The target was a YfcL family protein from Reinekea.

Target sequence: MSNLTADLNLEATQWSTQTVSALKQYEQSCADDQLFYIGYLIPLVERLELEDESLQATVEQWHTNYRGYVEQCMAEDNMSASDRQGVLQVFTEVLG

Starting nanobody, numbered sequentially along the chain: QVQLVESGGGLVQAGGSLRLSCAASGFTFPILLSGWYRQAPGKEREFVAAIIVRGGSTYYADSVKGRFTISRDNAKNTVYLQMNSLKPEDTAVYYCAVSTNGYGRIRGDYDYWGQGTQVTVSS

Computed backbone of the complex, before any changes:
């Protein structure tokens, strides 16, 4: 009972922590014009973890959900095509 | 009608504090990025701080890290710059800027700018 719930919570937390860590590591060496794309991405990892029912999701489902959430946020923000491409390029370079 | 109104500048002694405000009104589309820039006489305008509206990530010029804090009140559509431990070198006109169509470049492809507020730090 408690072990299954703990495993699902740990998987989501581990994925989110690793993603934020990877983005922060990339930030240390990125070009200045990528800095804000990384700053766009990092808080969305944390918000998705809090707002999503992904406690039972696999890492692969989480990655797909995160990309979809990012794309939704960029559309809501009326982000330019070039900035959307820049955010997604950073996404791909860091997370595959 | 889009408008940025800065306030909070003035004269302060070294070591003192000021809080700048920039109220945005008339925007019918999302603000993506808010920032503060400054320009001392005879110098180029330079980056001070930025905040990404979605998620609240903040960035600072090295010269102000640890002394200045950018923040945003989304309900009031207002961005703030809390300036502590002020130095004479901080003397400048401070400009609020926002971007509605890009995150582009720290060098400032912001599409809306305030008229500026003077900050003078005396020793």

All structures and binding outcomes here were computed predictions, not lab measurements.

The first step evaluated aspartate in place of Phe29 and lysine in place of Arg107. This binder was predicted to bind more strongly than the start and became the template, the design on which further changes were made. Neither position, in CDR1 and CDR3 respectively, touched the target consistently before or after, so the contacts did not explain the gain.

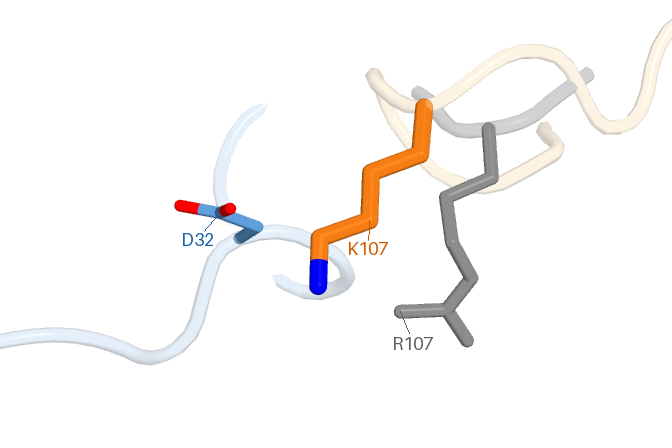
Lysine in place of Arg107 near target Asp32, with the old side chain gray, the new one orange and target residues blue. Each close-up shows one of several predicted models, with close polar atoms joined by dashes; the discussion ignores those that don't recur across predictions.

With proline in place of Arg54 and leucine in place of Gly104, the binder likely ranked far below the template. Arg54 in CDR2 had formed salt bridges with target Glu76 and Asp77 and lain against Tyr40, Leu44 and Cys73, while Gly104 in CDR3 had grazed target Phe36. The variant could not be placed reliably. Proline lacks arginine's charge and reach, a plausible cause, though the leucine may also have hurt.

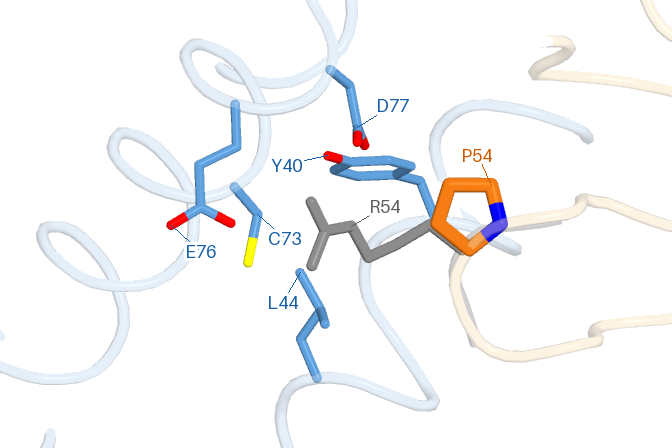
Proline in place of Arg54, overlaid on the template's pose, with target Tyr40, Leu44, Cys73, Glu76 and Asp77.

Carrying serine in place of Pro30 and valine in place of Ile106, the binder roughly matched the template in the prediction, and neither change was kept. Position 30 made no lasting contact either way. Ile106 had rested on target Leu35 and Phe36, whereas the shorter valine only brushed Asp33, suggesting that this packing was not essential.

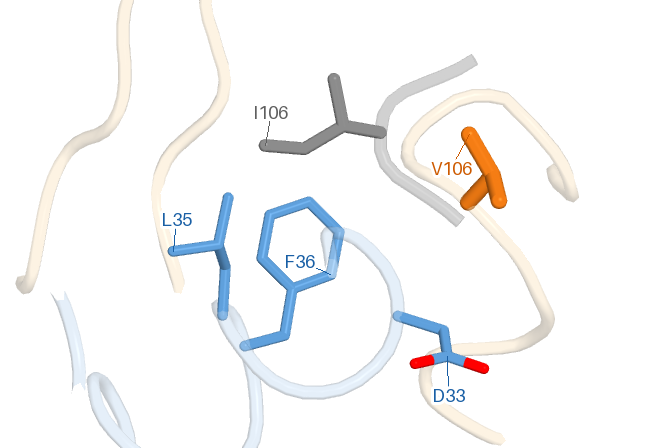
Valine in place of Ile106, with target Asp33, Leu35 and Phe36.

The next step evaluated tyrosine in place of Gly102 and threonine in place of Lys107. Predicted binding was far weaker than the template's. Gly102 in CDR3 had just reached target Asp83, and Lys107 had no regular partner. No dependable complex emerged, perhaps because the loop could not accommodate a ring where it had had no side chain.

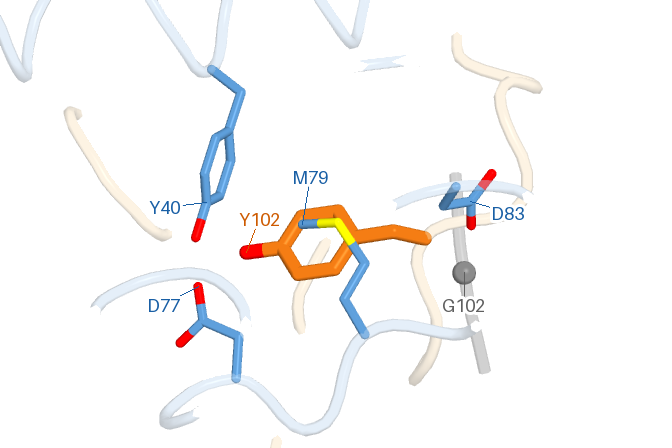
Tyrosine in place of Gly102, overlaid on the template's pose, with target Tyr40, Asp77, Met79 and Asp83.

With valine in place of Ile52 and glycine in place of Tyr59, the expected ranking fell far below the template. Both original CDR2 residues had leaned on target Phe36 and Gly39. Tyr59 had also covered target Leu35 and hydrogen-bonded to Glu27 and the backbone of Leu35 and Gly39. Trimming both side chains probably stripped this patch of its support, though the new arrangement was too uncertain to read.

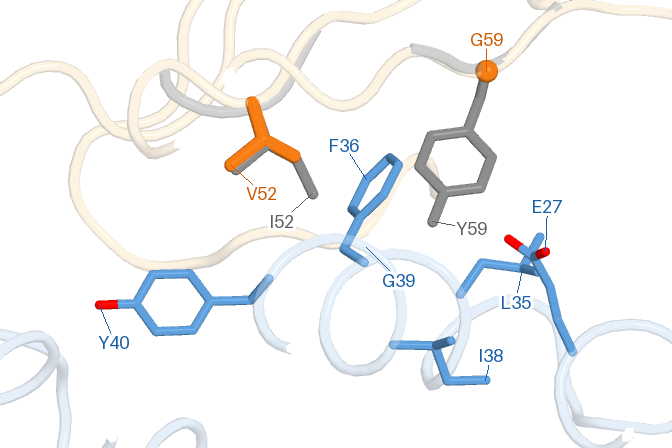
Glycine in place of Tyr59 and valine in place of Ile52, overlaid on the template's pose, with target Glu27, Leu35, Phe36 and Gly39.

Given histidine in place of Gly102 and phenylalanine in place of Arg105, the modelled binder badly underperformed the template. Arg105 had only skimmed target Asp33 and Phe36, and Gly102 had been similarly marginal, yet no convincing pose remained. Lost contacts explained little here; the added rings may have distorted CDR3.

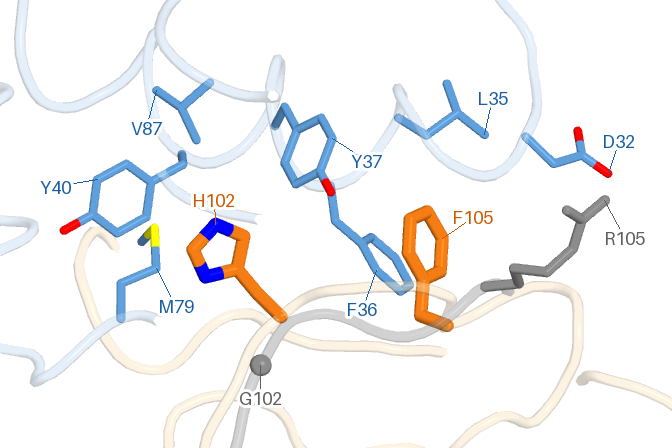
Phenylalanine in place of Arg105 and histidine in place of Gly102, overlaid on the template's pose, with target Asp32, Phe36, Tyr40 and Met79.

Serine in place of Gly55 was evaluated with alanine in place of Tyr59. This binder was computed to bind far more weakly than the template, and its placement was uncertain. Alanine could supply neither the tyrosine's ring nor its hydroxyl. Gly55 had merely grazed target Pro43, but its backbone flexibility may have mattered to CDR2.

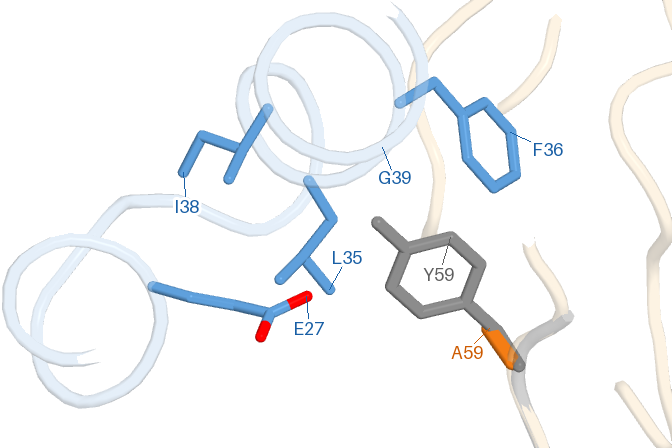
Alanine in place of Tyr59, overlaid on the template's pose, with target Glu27, Leu35, Phe36 and Gly39.

With isoleucine in place of Gly55 and arginine in place of Gly102, the binder likely ranked far beneath the template. The glycines had lightly touched target Pro43 and Asp83, respectively, and the variant had no trustworthy pose. Crowding or backbone strain in either loop could have been responsible.

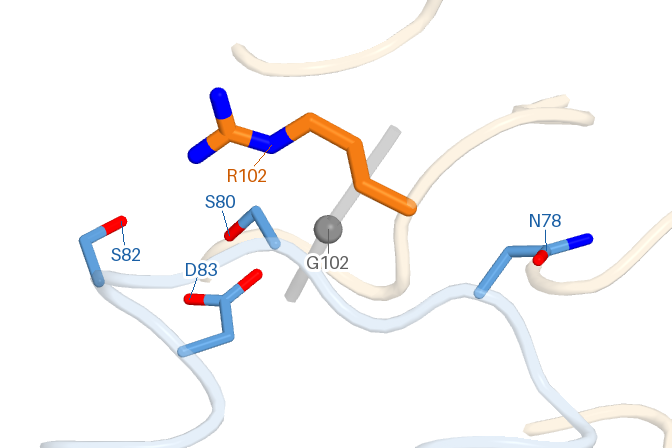
Arginine in place of Gly102, with target Asn78, Ser80, Ser82 and Asp83.

With leucine in place of Gly104 and methionine in place of Ile106, predicted performance fell far short of the template's. Gly104 had sat at the edge of target Phe36, with Ile106 against Leu35 and Phe36. Hydrophobic replacements might seem suited to that patch, but no clear binding mode appeared. The leucine, shared with an earlier large loss, was a suspect, although it was never tested alone.

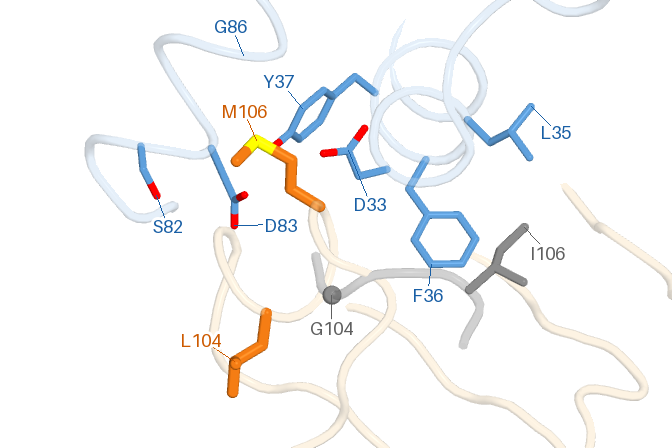
Methionine in place of Ile106 and leucine in place of Gly104, overlaid on the template's pose, with target Asp33, Leu35, Phe36 and Tyr37.

Another step evaluated serine in place of Pro30 and alanine in place of Asn101. This binder was predicted to bind far more strongly than the template and replaced it. Where proline had had no steady partner, Ser30 sat against target Asp77 and hydrogen-bonded to its backbone and to Asn78. Asn101 had brushed target Ser80 and Asp83; alanine brushed only Asp83, but the backbone of neighboring Gly102 now bonded to that aspartate. Binder Leu32 switched from target Asp77 to Phe36, which binder Ala50 and Tyr59 released. The same serine had brought no gain alongside Val106, so the smaller residue at 101 may have let the loops settle where serine's hydroxyl became useful.

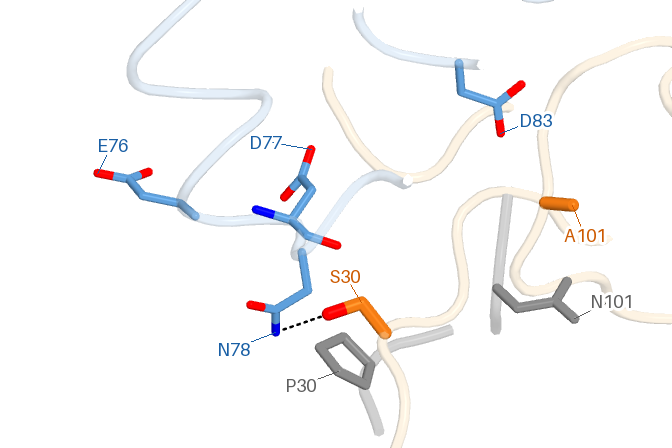
Serine in place of Pro30 and alanine in place of Asn101, with target Glu76, Asp77, Asn78 and Asp83.

With arginine in place of Tyr59 and tryptophan in place of Tyr103, the binder likely ranked far below the new template. Tyr59 had hydrogen-bonded to target Glu27 and the Leu35 backbone, while Tyr103 in CDR3 had bonded to target Asp33 and lain against Tyr37. The variant found no reliable fit. Both replacements can donate hydrogen bonds, but probably not with tyrosine's geometry.

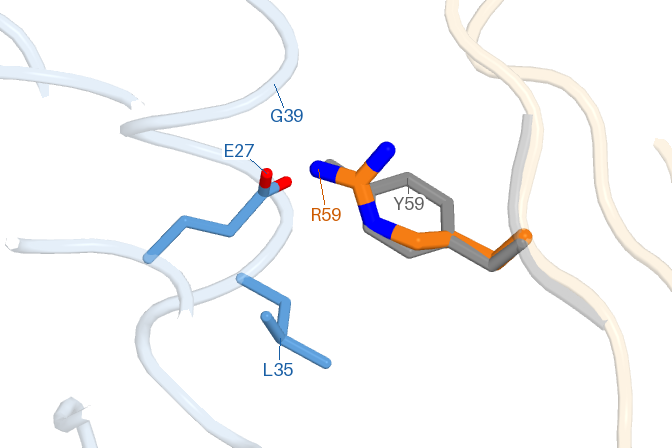
Arginine in place of Tyr59, overlaid on the template's pose, with target Glu27, Leu35 and Gly39.

Carrying phenylalanine in place of Tyr59 and arginine in place of Gly102, the binder underperformed the template in the prediction. Phe59 stayed against target Leu35 but had no hydroxyl for hydrogen bonding. Arg102 lost glycine's backbone bond to target Asp83 and only skimmed it and Ser80, forming no salt bridge. The bonds from binder Ser30 to target Asn78 and from binder Tyr103 to target Asp33 also disappeared.

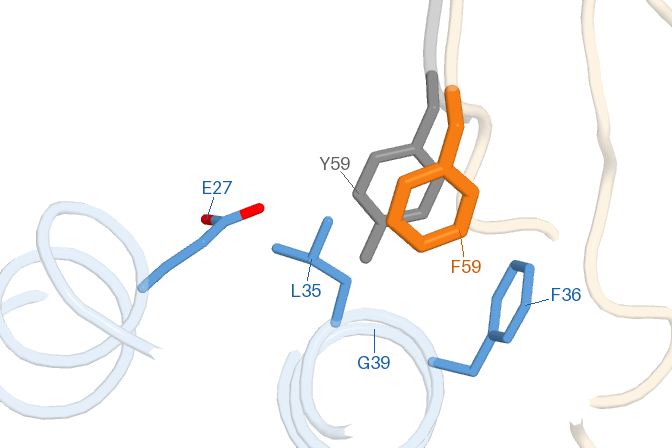
Phenylalanine in place of Tyr59, with target Glu27, Leu35, Phe36 and Gly39.

Phenylalanine in place of Tyr103 was evaluated with glycine in place of Lys107. Modelled binding was weaker than the template's. Phe103 kept its backbone bond to target Asp83 but left Asp33 and nestled among Phe36, Tyr37, Tyr40 and Met79. Glycine gave up the contact Lys107 had by now made with target Leu35, and binder Ser30 lost hold of target Asp77 and Asn78. Extra hydrophobic packing apparently did not repay those losses.

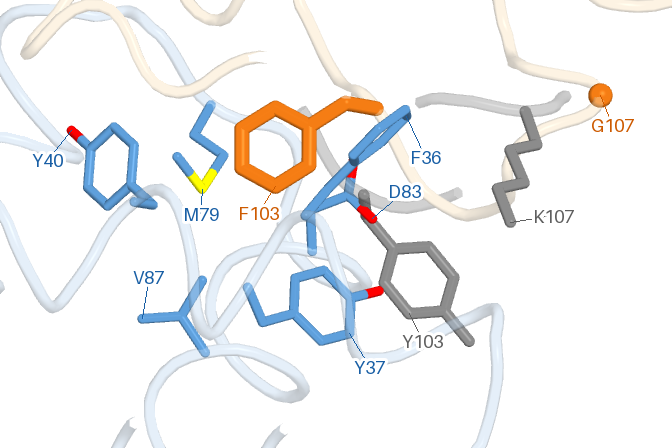
Phenylalanine in place of Tyr103 and glycine in place of Lys107, with the template overlaid on the new pose beside target Phe36, Tyr37, Tyr40 and Met79.

With tyrosine in place of Gly55 and phenylalanine in place of Tyr59, the expected ranking was far below the template. The hydroxyl serving target Glu27 was gone again, and this time the pose was unresolved. Phe59 had accompanied a milder loss earlier, so a bulky residue at 55, beside target Pro43, probably added to the damage.

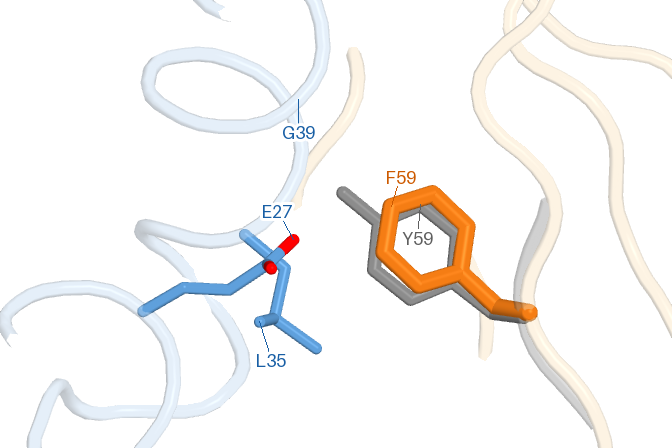
Phenylalanine in place of Tyr59, overlaid on the template's pose, with target Glu27, Leu35 and Gly39.

Given asparagine in place of Tyr59 and isoleucine in place of Tyr103, the binder was predicted to underperform the template by a wide margin. No credible complex was obtained. Asparagine is polar but was probably too short to reach target Glu27, and isoleucine's side chain could not hydrogen-bond to target Asp33.

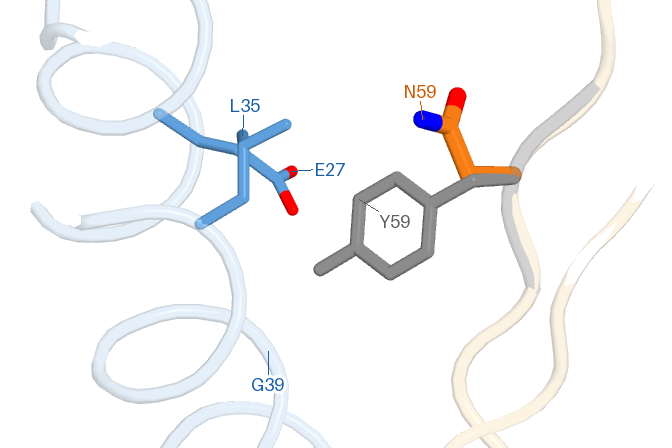
Asparagine in place of Tyr59, overlaid on the template's pose, with target Glu27, Leu35 and Gly39.

The next step evaluated threonine in place of Tyr59 and phenylalanine in place of Tyr103. Computed binding was far weaker than the template's. The binder shifted, and Thr59 only grazed target Leu35 and Phe36, suggesting that a hydroxyl needed tyrosine's reach here. Phe103 again traded target Asp33 for hydrophobic neighbors, and binder Ser30 lost its contacts.

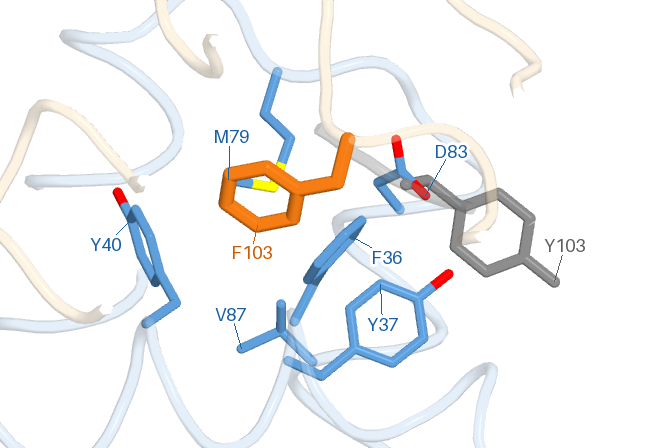
Phenylalanine in place of Tyr103, with the template overlaid on the new pose beside target Phe36, Tyr37, Tyr40 and Met79.

With phenylalanine in place of Tyr59 and leucine in place of Gly104, the binder likely ranked far below the template. Phe59 covered target Leu35, Phe36 and Gly39 without tyrosine's hydrogen bonds. Gly104 had bonded backbone to backbone with target Asp33; leucine instead lay against Phe36 and Tyr37, its backbone bonding to Asp83. The pose moved and binder Ser30 came away from the target, so added packing again seemed a poor trade.

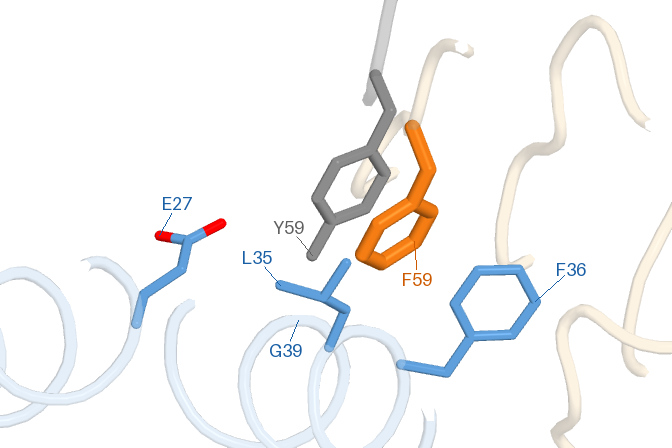
Phenylalanine in place of Tyr59 beside target Glu27, Leu35, Phe36 and Gly39.

The best design overall, predicted to bind far better than the start and with a confidently modelled interface, carried Asp29, Ser30, Ala101 and Lys107: QVQLVESGGGLVQAGGSLRLSCAASGFTDSILLSGWYRQAPGKEREFVAAIIVRGGSTYYADSVKGRFTISRDNAKNTVYLQMNSLKPEDTAVYYCAVSTAGYGRIKGDYDYWGQGTQVTVSS

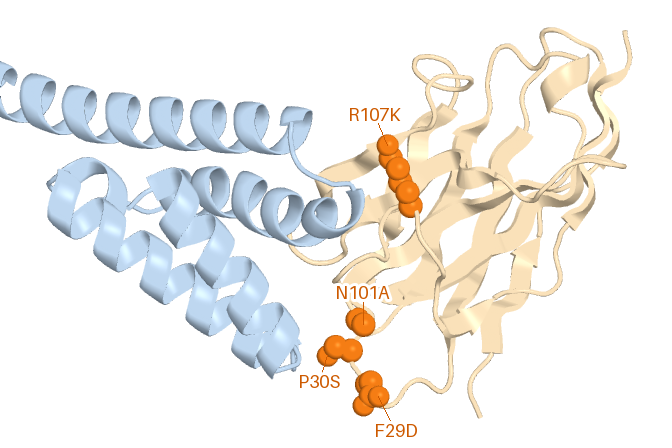
The final complex, with the target pale blue, the binder pale orange and side chains that differ from the start as orange spheres.

The predictions favored a binder that covered the target's hydrophobic helical surface while bonding to the acidic residues around it. In CDR2, that meant arginine at 54 for target Glu76 and Asp77, and tyrosine at 59, with both ring and hydroxyl, for target Leu35 and Glu27. In CDR3, it meant tyrosine at 103 between glycines at 102 and 104, together bonding to target Asp33 and Asp83. A small polar serine at 30, paired with alanine at 101, engaged target Asp77 and Asn78. The binder's aliphatic Leu32, Ile52 and Ile106 covered target Phe36, its Ser57 bonded to the backbone of target Gly39, and its Lys107 rested on target Leu35.

Because changes came in pairs, individual blame remained an inference. Still, the predictions disfavored every variant that replaced binder Arg54, Tyr59 or Tyr103, or put a side chain on Gly55, Gly102 or Gly104, even when it gained hydrophobic contact.